# A nanobody against a LysR substrate-binding domain

One tyrosine, set in a loop of the target, is ringed by nanobody side chains from the framework, CDR2 and CDR3. The target is a bacterial LysR substrate-binding domain-containing protein. Every structure and change in binding described here is a computer prediction, not an experimental observation.

Target sequence: MDFRTYRELALTAEPGWGIAFLKQHKYEIYHQTLYWLMDTGLHISKDELYVEQLAGCDIIFCRLHPFRLESFLRSQDIPLYKSDSESRWVLPQPILPYHYRRWRASLIMTSRIQIISAPLMVKR

Starting nanobody: QVQLQESGGGLVQPGGSLRLSCAASGRTSGVVAMSWFRQAPGKEREFVAVANIFFDSTFYADSVQGRFTVSRDDAKNTVYLQMNSLKPEDTAVYYCAIDDPGGGGIYIRYWGQGTQVTVSS

The predicted pose of the binder on its target:
């Protein structure tokens, strides 16, 4: 993580946009945008999901092959505004801060439990 | 349900400026985005700029960032594209679009007819 990550987090926190940053041929998708994708039904595998520390804060992001994001948005009939360094779409509804914060807390807790003990996946 | 009419295209020298307008008529109450795309001969249509209606924020393709500015007049249901420091590579048909997520969660995109911009050198 470097100073560019602070920029990406600030942009992602601005309301109204889903944002995917193109880095080394994959999209990196942070925080509120990642929440929205997962809540809307994009499956993110554990190998694609990262929880990393930056200055004492948990940074949650995924890395996806561009085809995965593009196909998902197309399946939702959501237009993607593609550019070289990042791509964006207009969120159909605002992300509610309470719901994002609940998702964030749950995901971080799950990540910490997995470090101490592995949870069992017993239902779908 | 929505009609779009672009205007302001034309022939301009490199380094020059043009201002495109896109007037929307019809029902616009559900519109979430107004945007510009362009298509050069032999190429696929590409994104240029978009205005997020509810949050009054904008996003630009890297190729036009700093040279183009999108703005809008909500009272007239009109979006503008101010194009400065034009290059031959900006030569294309420019299309206005609006996006409406609809009541059932299905996005509906409306396209204008296009306006030709030619930067000759």
């Amino acid at each position: 993580m470097d100073f560019r990550t602070y920029r990406e987090l600030a942009l992602t926190a601005e309301p109204g946009w889903g944002i995917a940053f193109l880095k080394q041929h994959k999209y990196e998708i942070y925080h509120q945008t990642l929440y929205w994708l997962m809540d809307t039904g994009l499956h993110i595998s554990k190998d694609e999901l990262y929880v990393e520390q930056l200055a004492g804060c948990d940074i949650i992001f995924c890395r996806l092959h561009p085809f995965r994001l593009e196909s998902f948005l197309r399946s939702q009939d959501i237009p993607l505004y593609k550019s070289d360094s990042e791509s964006r779409w207009v969120l159909p509804q605002p992300i509610l801060p309470y719901h994002y914060r609940r998702w964030r807390a749950s995901l971080i807790m799950t990540s910490r439990i997995q470090i101490i003990s592995a949870p069992l996946m017993v239902k779908r | 349900q929505v009609q779009l009419q672009e205007s302001g295209g034309g022939l301009v020298q490199p380094g020059g400026s043009l201002r495109l307008s896109c007037a929307a008529s019809g029902r616009t109450s559900g519109v979430v985005a107004m945007s510009w795309f362009r298509q050069a001969p032999g190429k696929e249509r590409e994104f240029v700029a978009v205005a997020n209606i509810f949050f009054d924020s904008t996003f630009y393709a890297d190729s036009v960032q700093g040279r183009f500015t999108v703005s809008r007049d909500d009272a007239k249901n009109t979006v503008y594209l101010q194009m400065n420091s034009l290059k031959p590579e900006d030569t294309a048909v420019y299309y206005c679009a609006i996006d409406d997520p609809g009541g059932g969660g299905i996005y509906i995109r409306y396209w204008g007819q296009g306006t030709q911009v030619t930067v000759s050198s």

Numbering is sequential along each chain, with no antibody scheme applied. That target tyrosine, Tyr81, lies against the binder's Phe37, Phe47, Val50 and Phe59 and hydrogen bonds to its Asp99. CDR2 covers the target's Pro15, Gly16 and Trp17, while CDR3 meets the stretches around Pro79 and Pro92. Binder Asp62 hydrogen bonds to the target loop from Ser83 to Ser85.

## The CDR2 edge and the CDR3 loop

The first design, N52G+F55W, is expected to hurt binding badly. Binder Asn52 originally hydrogen bonds to the backbone of target Gly16 and rests against Trp17, while binder Phe55 covers Pro15, Gly16 and Pro94. The variant has no reliable docked position. Glycine removes the bonding side chain and tryptophan adds bulk, so either could be responsible.

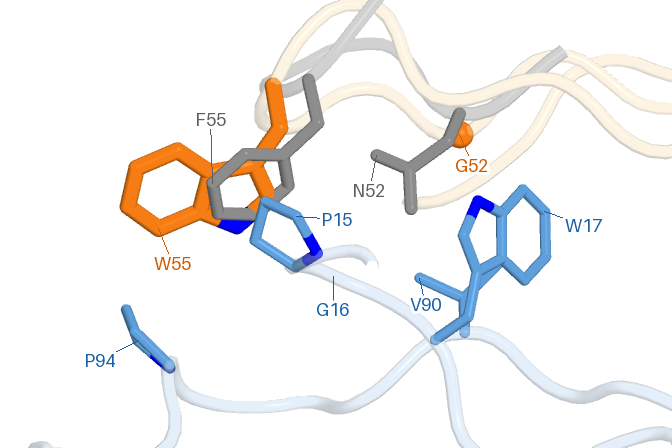
N52G+F55W near target Pro15, Gly16, Trp17 and Pro94, with old side chains gray, new ones orange and target residues blue. Dashes in these pictures mark polar contacts in a single prediction; some don't hold up in repeat predictions, and the text doesn't count them.

G105A is expected to make little difference. Binder Gly105 only grazes target Gln76, and alanine grazes Gln76 and Asp77. A methyl group seems to fit here without finding much to hold, and the starting sequence stays in place.

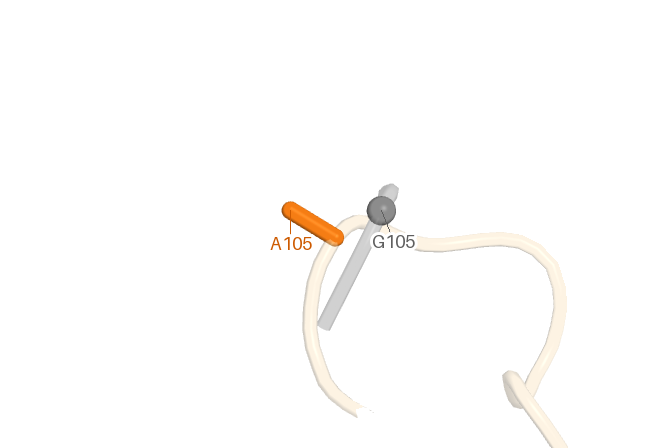
G105A, with no target residue near enough to be drawn.

With G104R+G105N, the change is expected to help, and this becomes the best design so far. Binder position 104 has no steady contact before or after, and Asn105 adds only a light touch on target Pro92 to that on Gln76. Elsewhere, binder Asn52 gains contact with Val90. Replacing neighboring glycines may make CDR3 less floppy, but the contacts do not single out either swap.

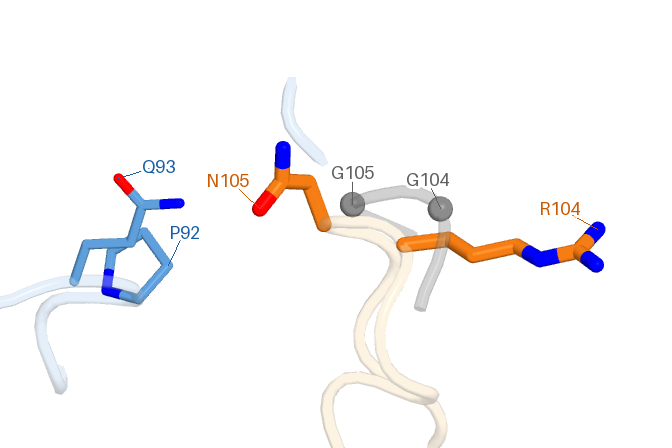
G104R+G105N beside target Pro92 and Gln93.

Y107L, made on that new background, is expected to hurt severely. Binder Tyr107 lies against target Ile78, Pro79 and Pro92 and hydrogen bonds to the Val90 backbone, whereas leucine merely brushes Asp77 and Val90. Binder Arg109 gains a hydrogen bond to Tyr81, but Asn52 loses Val90. Aromatic rings sit well on prolines, and the shorter leucine apparently cannot span this patch from the same position. Tyrosine stays.

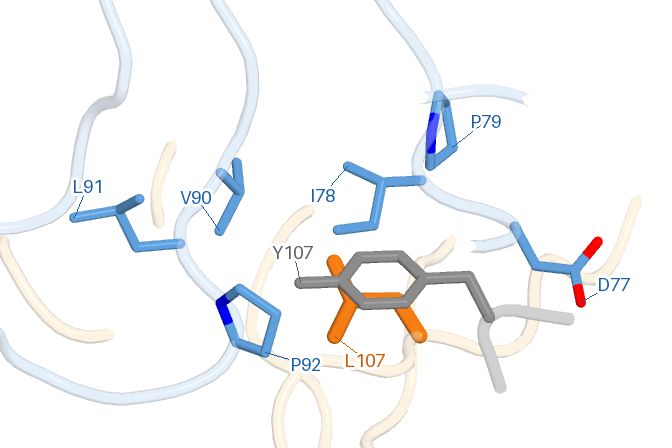
Y107L among target Asp77, Ile78, Pro79, Val90 and Pro92.

## Beside Tyr81 and Trp17

S35G+T58G is also expected to hurt a great deal. Binder Ser35 has only slight contact with target Tyr81, as does Thr58 with Trp17 and Arg88, yet the variant cannot be placed with confidence. Such faint contacts hardly explain the loss. The glycines may loosen the strands that support the binding face.

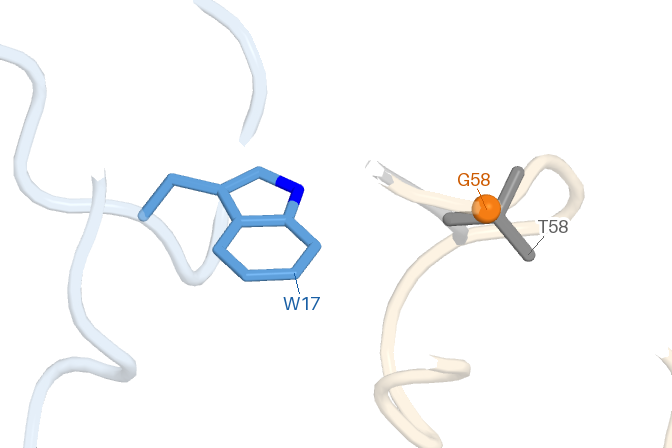
T58G near target Trp17, with the variant overlaid on the earlier pose.

For A33K, the swap is expected to hurt heavily. Binder Ala33 sits just within reach of target Tyr81 and Val90, and with lysine no dependable complex emerges. A long, charged side chain probably lacks both room and a partner against these largely nonpolar residues. Alanine is retained.

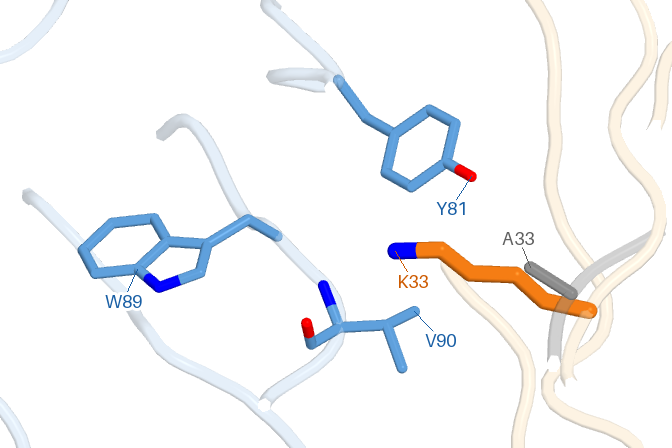
A33K overlaid on the earlier pose, near target Tyr81, Trp89 and Val90.

## CDR3 along the target's prolines

P101K is expected to help, and it joins the best design so far. Binder Pro101 has no steady contact, and lysine only skims target Pro92. Binder Arg109 gains a hydrogen bond to Tyr81, while Val32 loses its contact with Val90 and Asp62 no longer presses against Asp84. The benefit is probably indirect, perhaps because removing proline lets CDR3 settle differently.

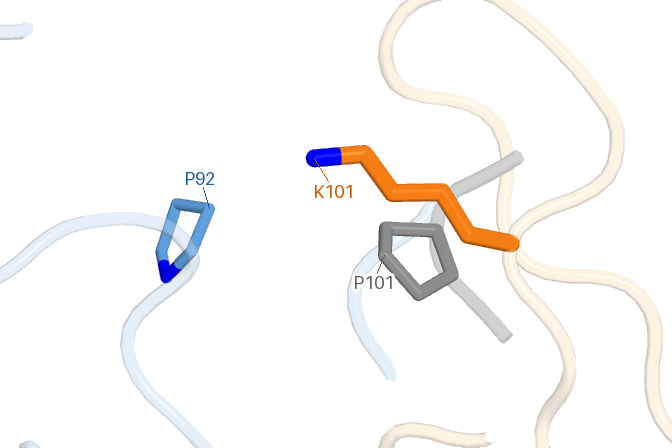
P101K next to target Pro92.

I106S+Y107L is expected neither to help nor to hurt, and is not carried forward. Binder Ile106 only grazes target Asp77, whereas serine lightly meets Gln76, Asp77, Ile78 and Pro92. Leucine gives up the tyrosine's contact with Ile78 but keeps Pro79 and Pro92, and its backbone hydrogen bonds to that of Asp77. Binder Val32 regains Val90. The smaller neighbor may let leucine get closer to the target.

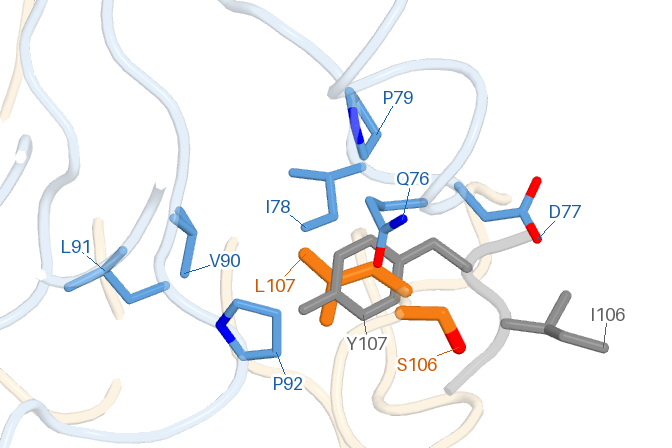
I106S+Y107L beside target Gln76, Asp77, Ile78, Pro79 and Pro92.

## The binder's aromatic contacts

The pair F59K+Y107H is expected to hurt sharply. Binder Phe59 normally bridges target Trp17, Tyr81, Glu86 and Arg88, and Tyr107 covers Ile78, Pro79 and Pro92. The variant finds no convincing placement. Lysine lacks the flat ring and would bring positive charge near Arg88, while histidine is smaller and more polar than tyrosine. Their effects cannot be separated.

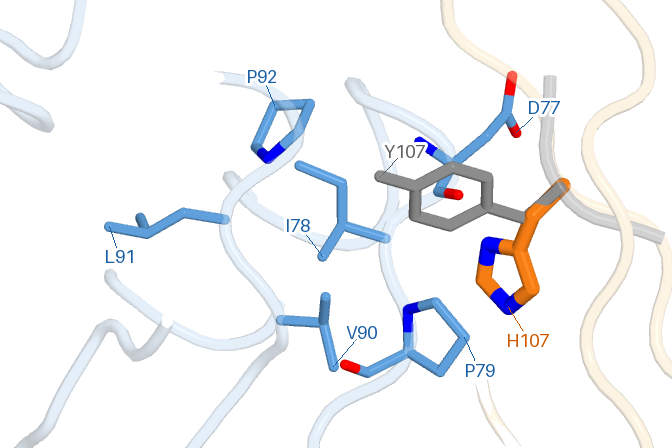
Y107H overlaid on the earlier pose, among target Ile78, Pro79, Val90 and Pro92.

T58N+F59Y is expected to hurt greatly as well. Binder Thr58's light contacts with target Trp17 and Arg88 and Phe59's broad ones give way to an uncertain pose. The added hydroxyl might not fit the space around Phe59, or losing a strand-favoring threonine might disturb CDR2.

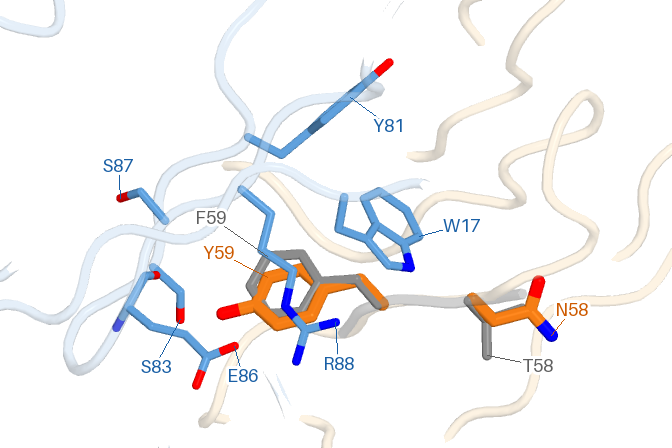
T58N+F59Y overlaid on the earlier pose, near target Trp17, Tyr81, Glu86 and Arg88.

Y107L alone, now with Lys101 present, is expected to hurt. Leucine again trades the ring's hold on target Ile78, Pro79 and Pro92 for faint contact with Asp77 and Val90, although binder Val32 recovers Val90. This design differs from the neutral I106S+Y107L only at position 106, which suggests that serine there compensates for the leucine.

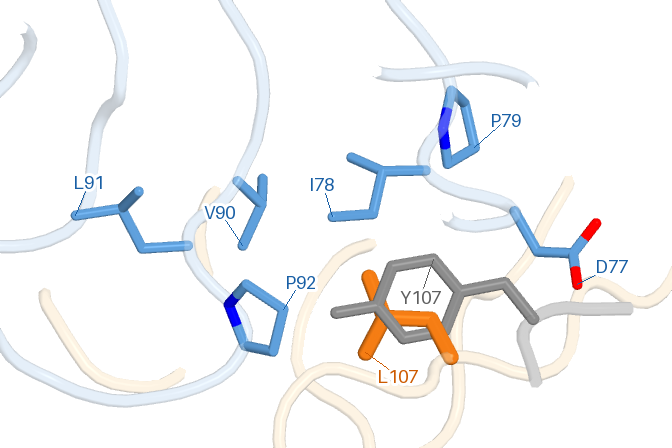
Y107L near target Asp77, Ile78, Pro79, Val90 and Pro92.

Together, F55W+F59A are expected to hurt badly. Binder Phe55 had covered target Pro15, Gly16 and Pro94, and Phe59 had spanned Trp17, Tyr81, Glu86 and Arg88, but the variant yields no trustworthy arrangement. Alanine would leave a gap beside the target's aromatic rings. Tryptophan may also crowd its site, though it is never tested alone.

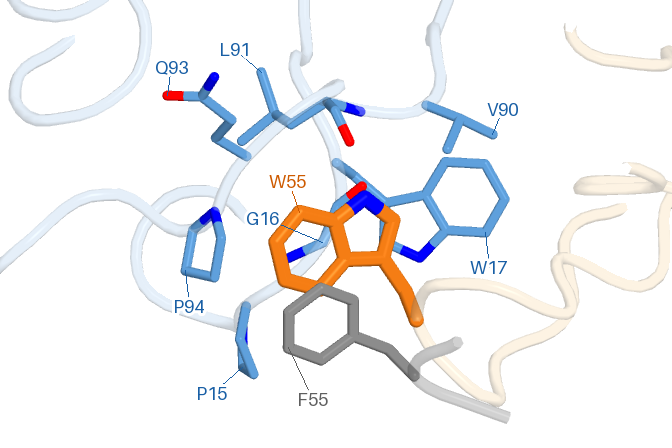
F55W overlaid on the earlier pose, near target Pro15, Gly16, Trp17 and Pro94.

F55Y is expected to leave binding about the same. The binder's new tyrosine still rests on target Pro15 and Gly16 but loses Pro94, and its hydroxyl finds no bonding partner. Keeping a ring of similar size seems enough to preserve the fit. The best design so far retains phenylalanine.

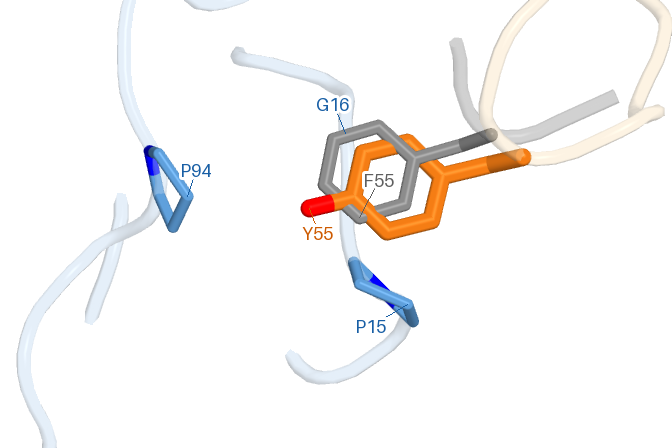
F55Y beside target Pro15, Gly16 and Pro94.

## Around Val90 and the neighboring loops

A33M+N52V is expected to hurt substantially, leaving the binder without a credible pose. Valine cannot reproduce binder Asn52's side-chain hydrogen bond to the target Gly16 backbone, and may fit differently against Trp17 and Val90. Methionine, like lysine earlier, may be too long where Ala33 skims Tyr81 and Val90. Either swap could account for the result.

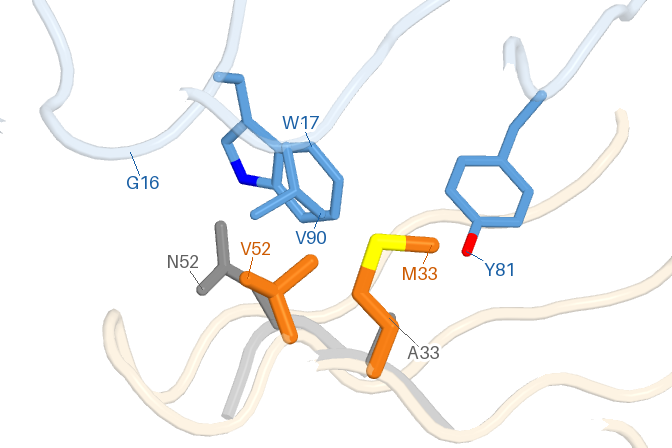
A33M+N52V overlaid on the earlier pose, near target Gly16, Trp17, Tyr81 and Val90.

F55Y+I106S is expected to help, and both swaps enter the best design so far. Binder Tyr55 again covers target Pro15 and Gly16 without Pro94, and Ser106 lightly meets Gln76 as well as Asp77. Binder Tyr107 gains a backbone-to-backbone hydrogen bond with Asp77, and both it and Val32 now lean on Val90. Since F55Y alone is neutral, I106S is the likely source of the gain on this background. That same backbone bond appears in the earlier Ser106 design, suggesting that serine helps seat the next residue.

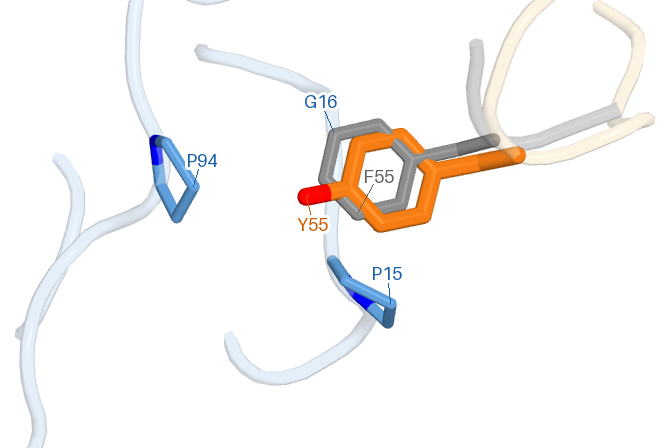
F55Y near target Pro15, Gly16 and Pro94.

With R104S, no real help or harm is expected. By this stage the backbone of binder Arg104 hydrogen bonds to target Gln93, whereas serine has no steady contact. Binder Lys101 gains a bond to the Pro92 backbone, while Asn105 loses Pro92, Tyr107 loses its nonpolar contact with Val90, and Arg109 loses its bond to Tyr81. These losses do not explain the neutral result, but the arginine side chain appears dispensable. It is nevertheless kept.

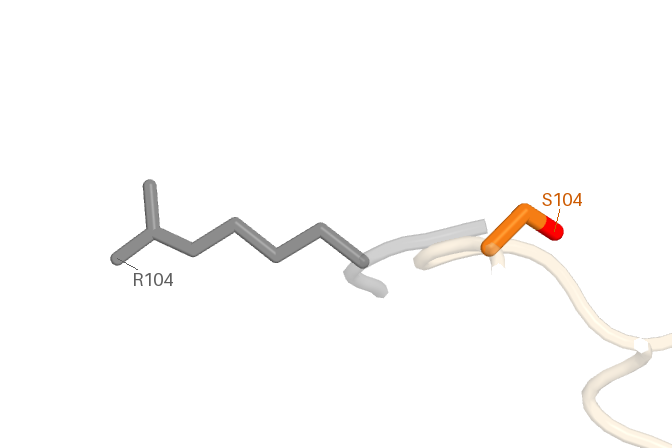
R104S with the old binder overlaid on the new pose and no target residue close enough to draw.

S35F+T58S is expected to hurt severely. Binder Ser35 grazes target Tyr81 and Thr58 grazes Trp17 and Arg88, but after the swaps the complex cannot be modelled with confidence. Phenylalanine may crowd the already enclosed Tyr81, or serine may support the CDR2 strand less well. Neither swap is kept.

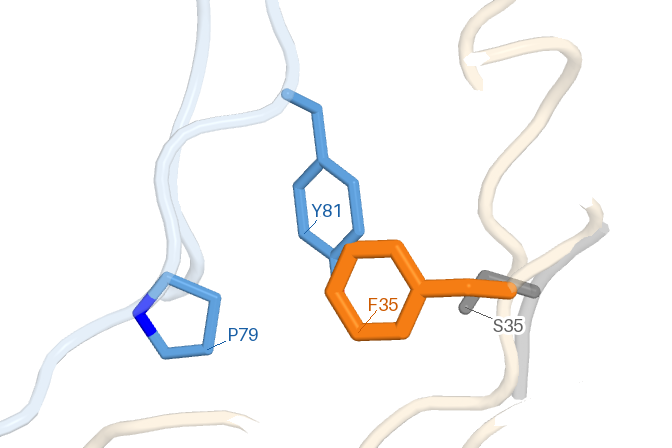
S35F overlaid on the earlier pose, near target Pro79 and Tyr81.

## The whole interface

The best design overall carries F55Y+P101K+G104R+G105N+I106S. It is predicted to bind far better than the starting nanobody, with a confidently modelled interface.

Final nanobody: QVQLQESGGGLVQPGGSLRLSCAASGRTSGVVAMSWFRQAPGKEREFVAVANIFYDSTFYADSVQGRFTVSRDDAKNTVYLQMNSLKPEDTAVYYCAIDDKGGRNSYIRYWGQGTQVTVSS

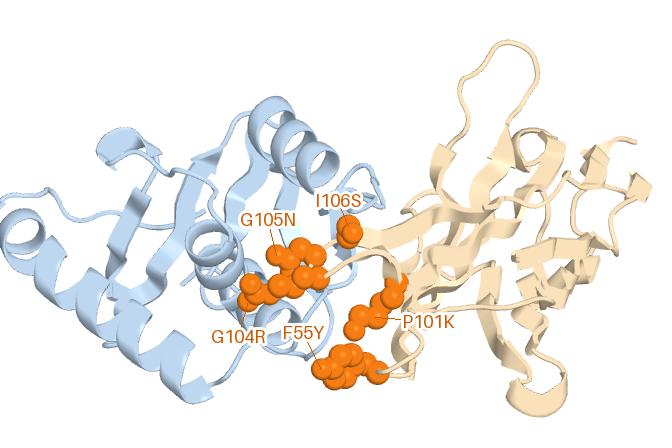
The final complex, with the target pale blue, the binder pale orange and side chains that differ from the start as orange spheres.

The predictions favor keeping target Tyr81 enclosed by binder Phe37, Phe47, Val50 and Phe59, with hydrogen bonds from Asp99 and Arg109. Binder Asn52 and Ser57 supply polar contacts to Gly16 and Trp17, and Asp62 holds the Ser83 to Ser85 loop despite the like charge of Asp84. Of these binder positions, only 52 and 59 are varied, so the others are supported by structure alone.

The proline-rich surfaces favor aromatic rings: phenylalanine or tyrosine at binder position 55, and tyrosine at 107, which in the final model also hydrogen bonds to the backbone of target Asp77, Val90 and Leu91. The preceding CDR3 residues offer the most freedom. There the predictions favor a small serine at 106, lysine over proline at 101, and polar residues in place of the glycine pair at 104 and 105, with Asn105 ultimately reaching Pro92 and Gln93.

They argue against lysine at binder position 33, and against leucine at 107 while Ile106 remains. Every design altering Ser35, Asn52, Thr58 or Phe59, or placing tryptophan at 55, is predicted to bind far worse. Those swaps all come in pairs, so they call for caution without showing which residue is responsible.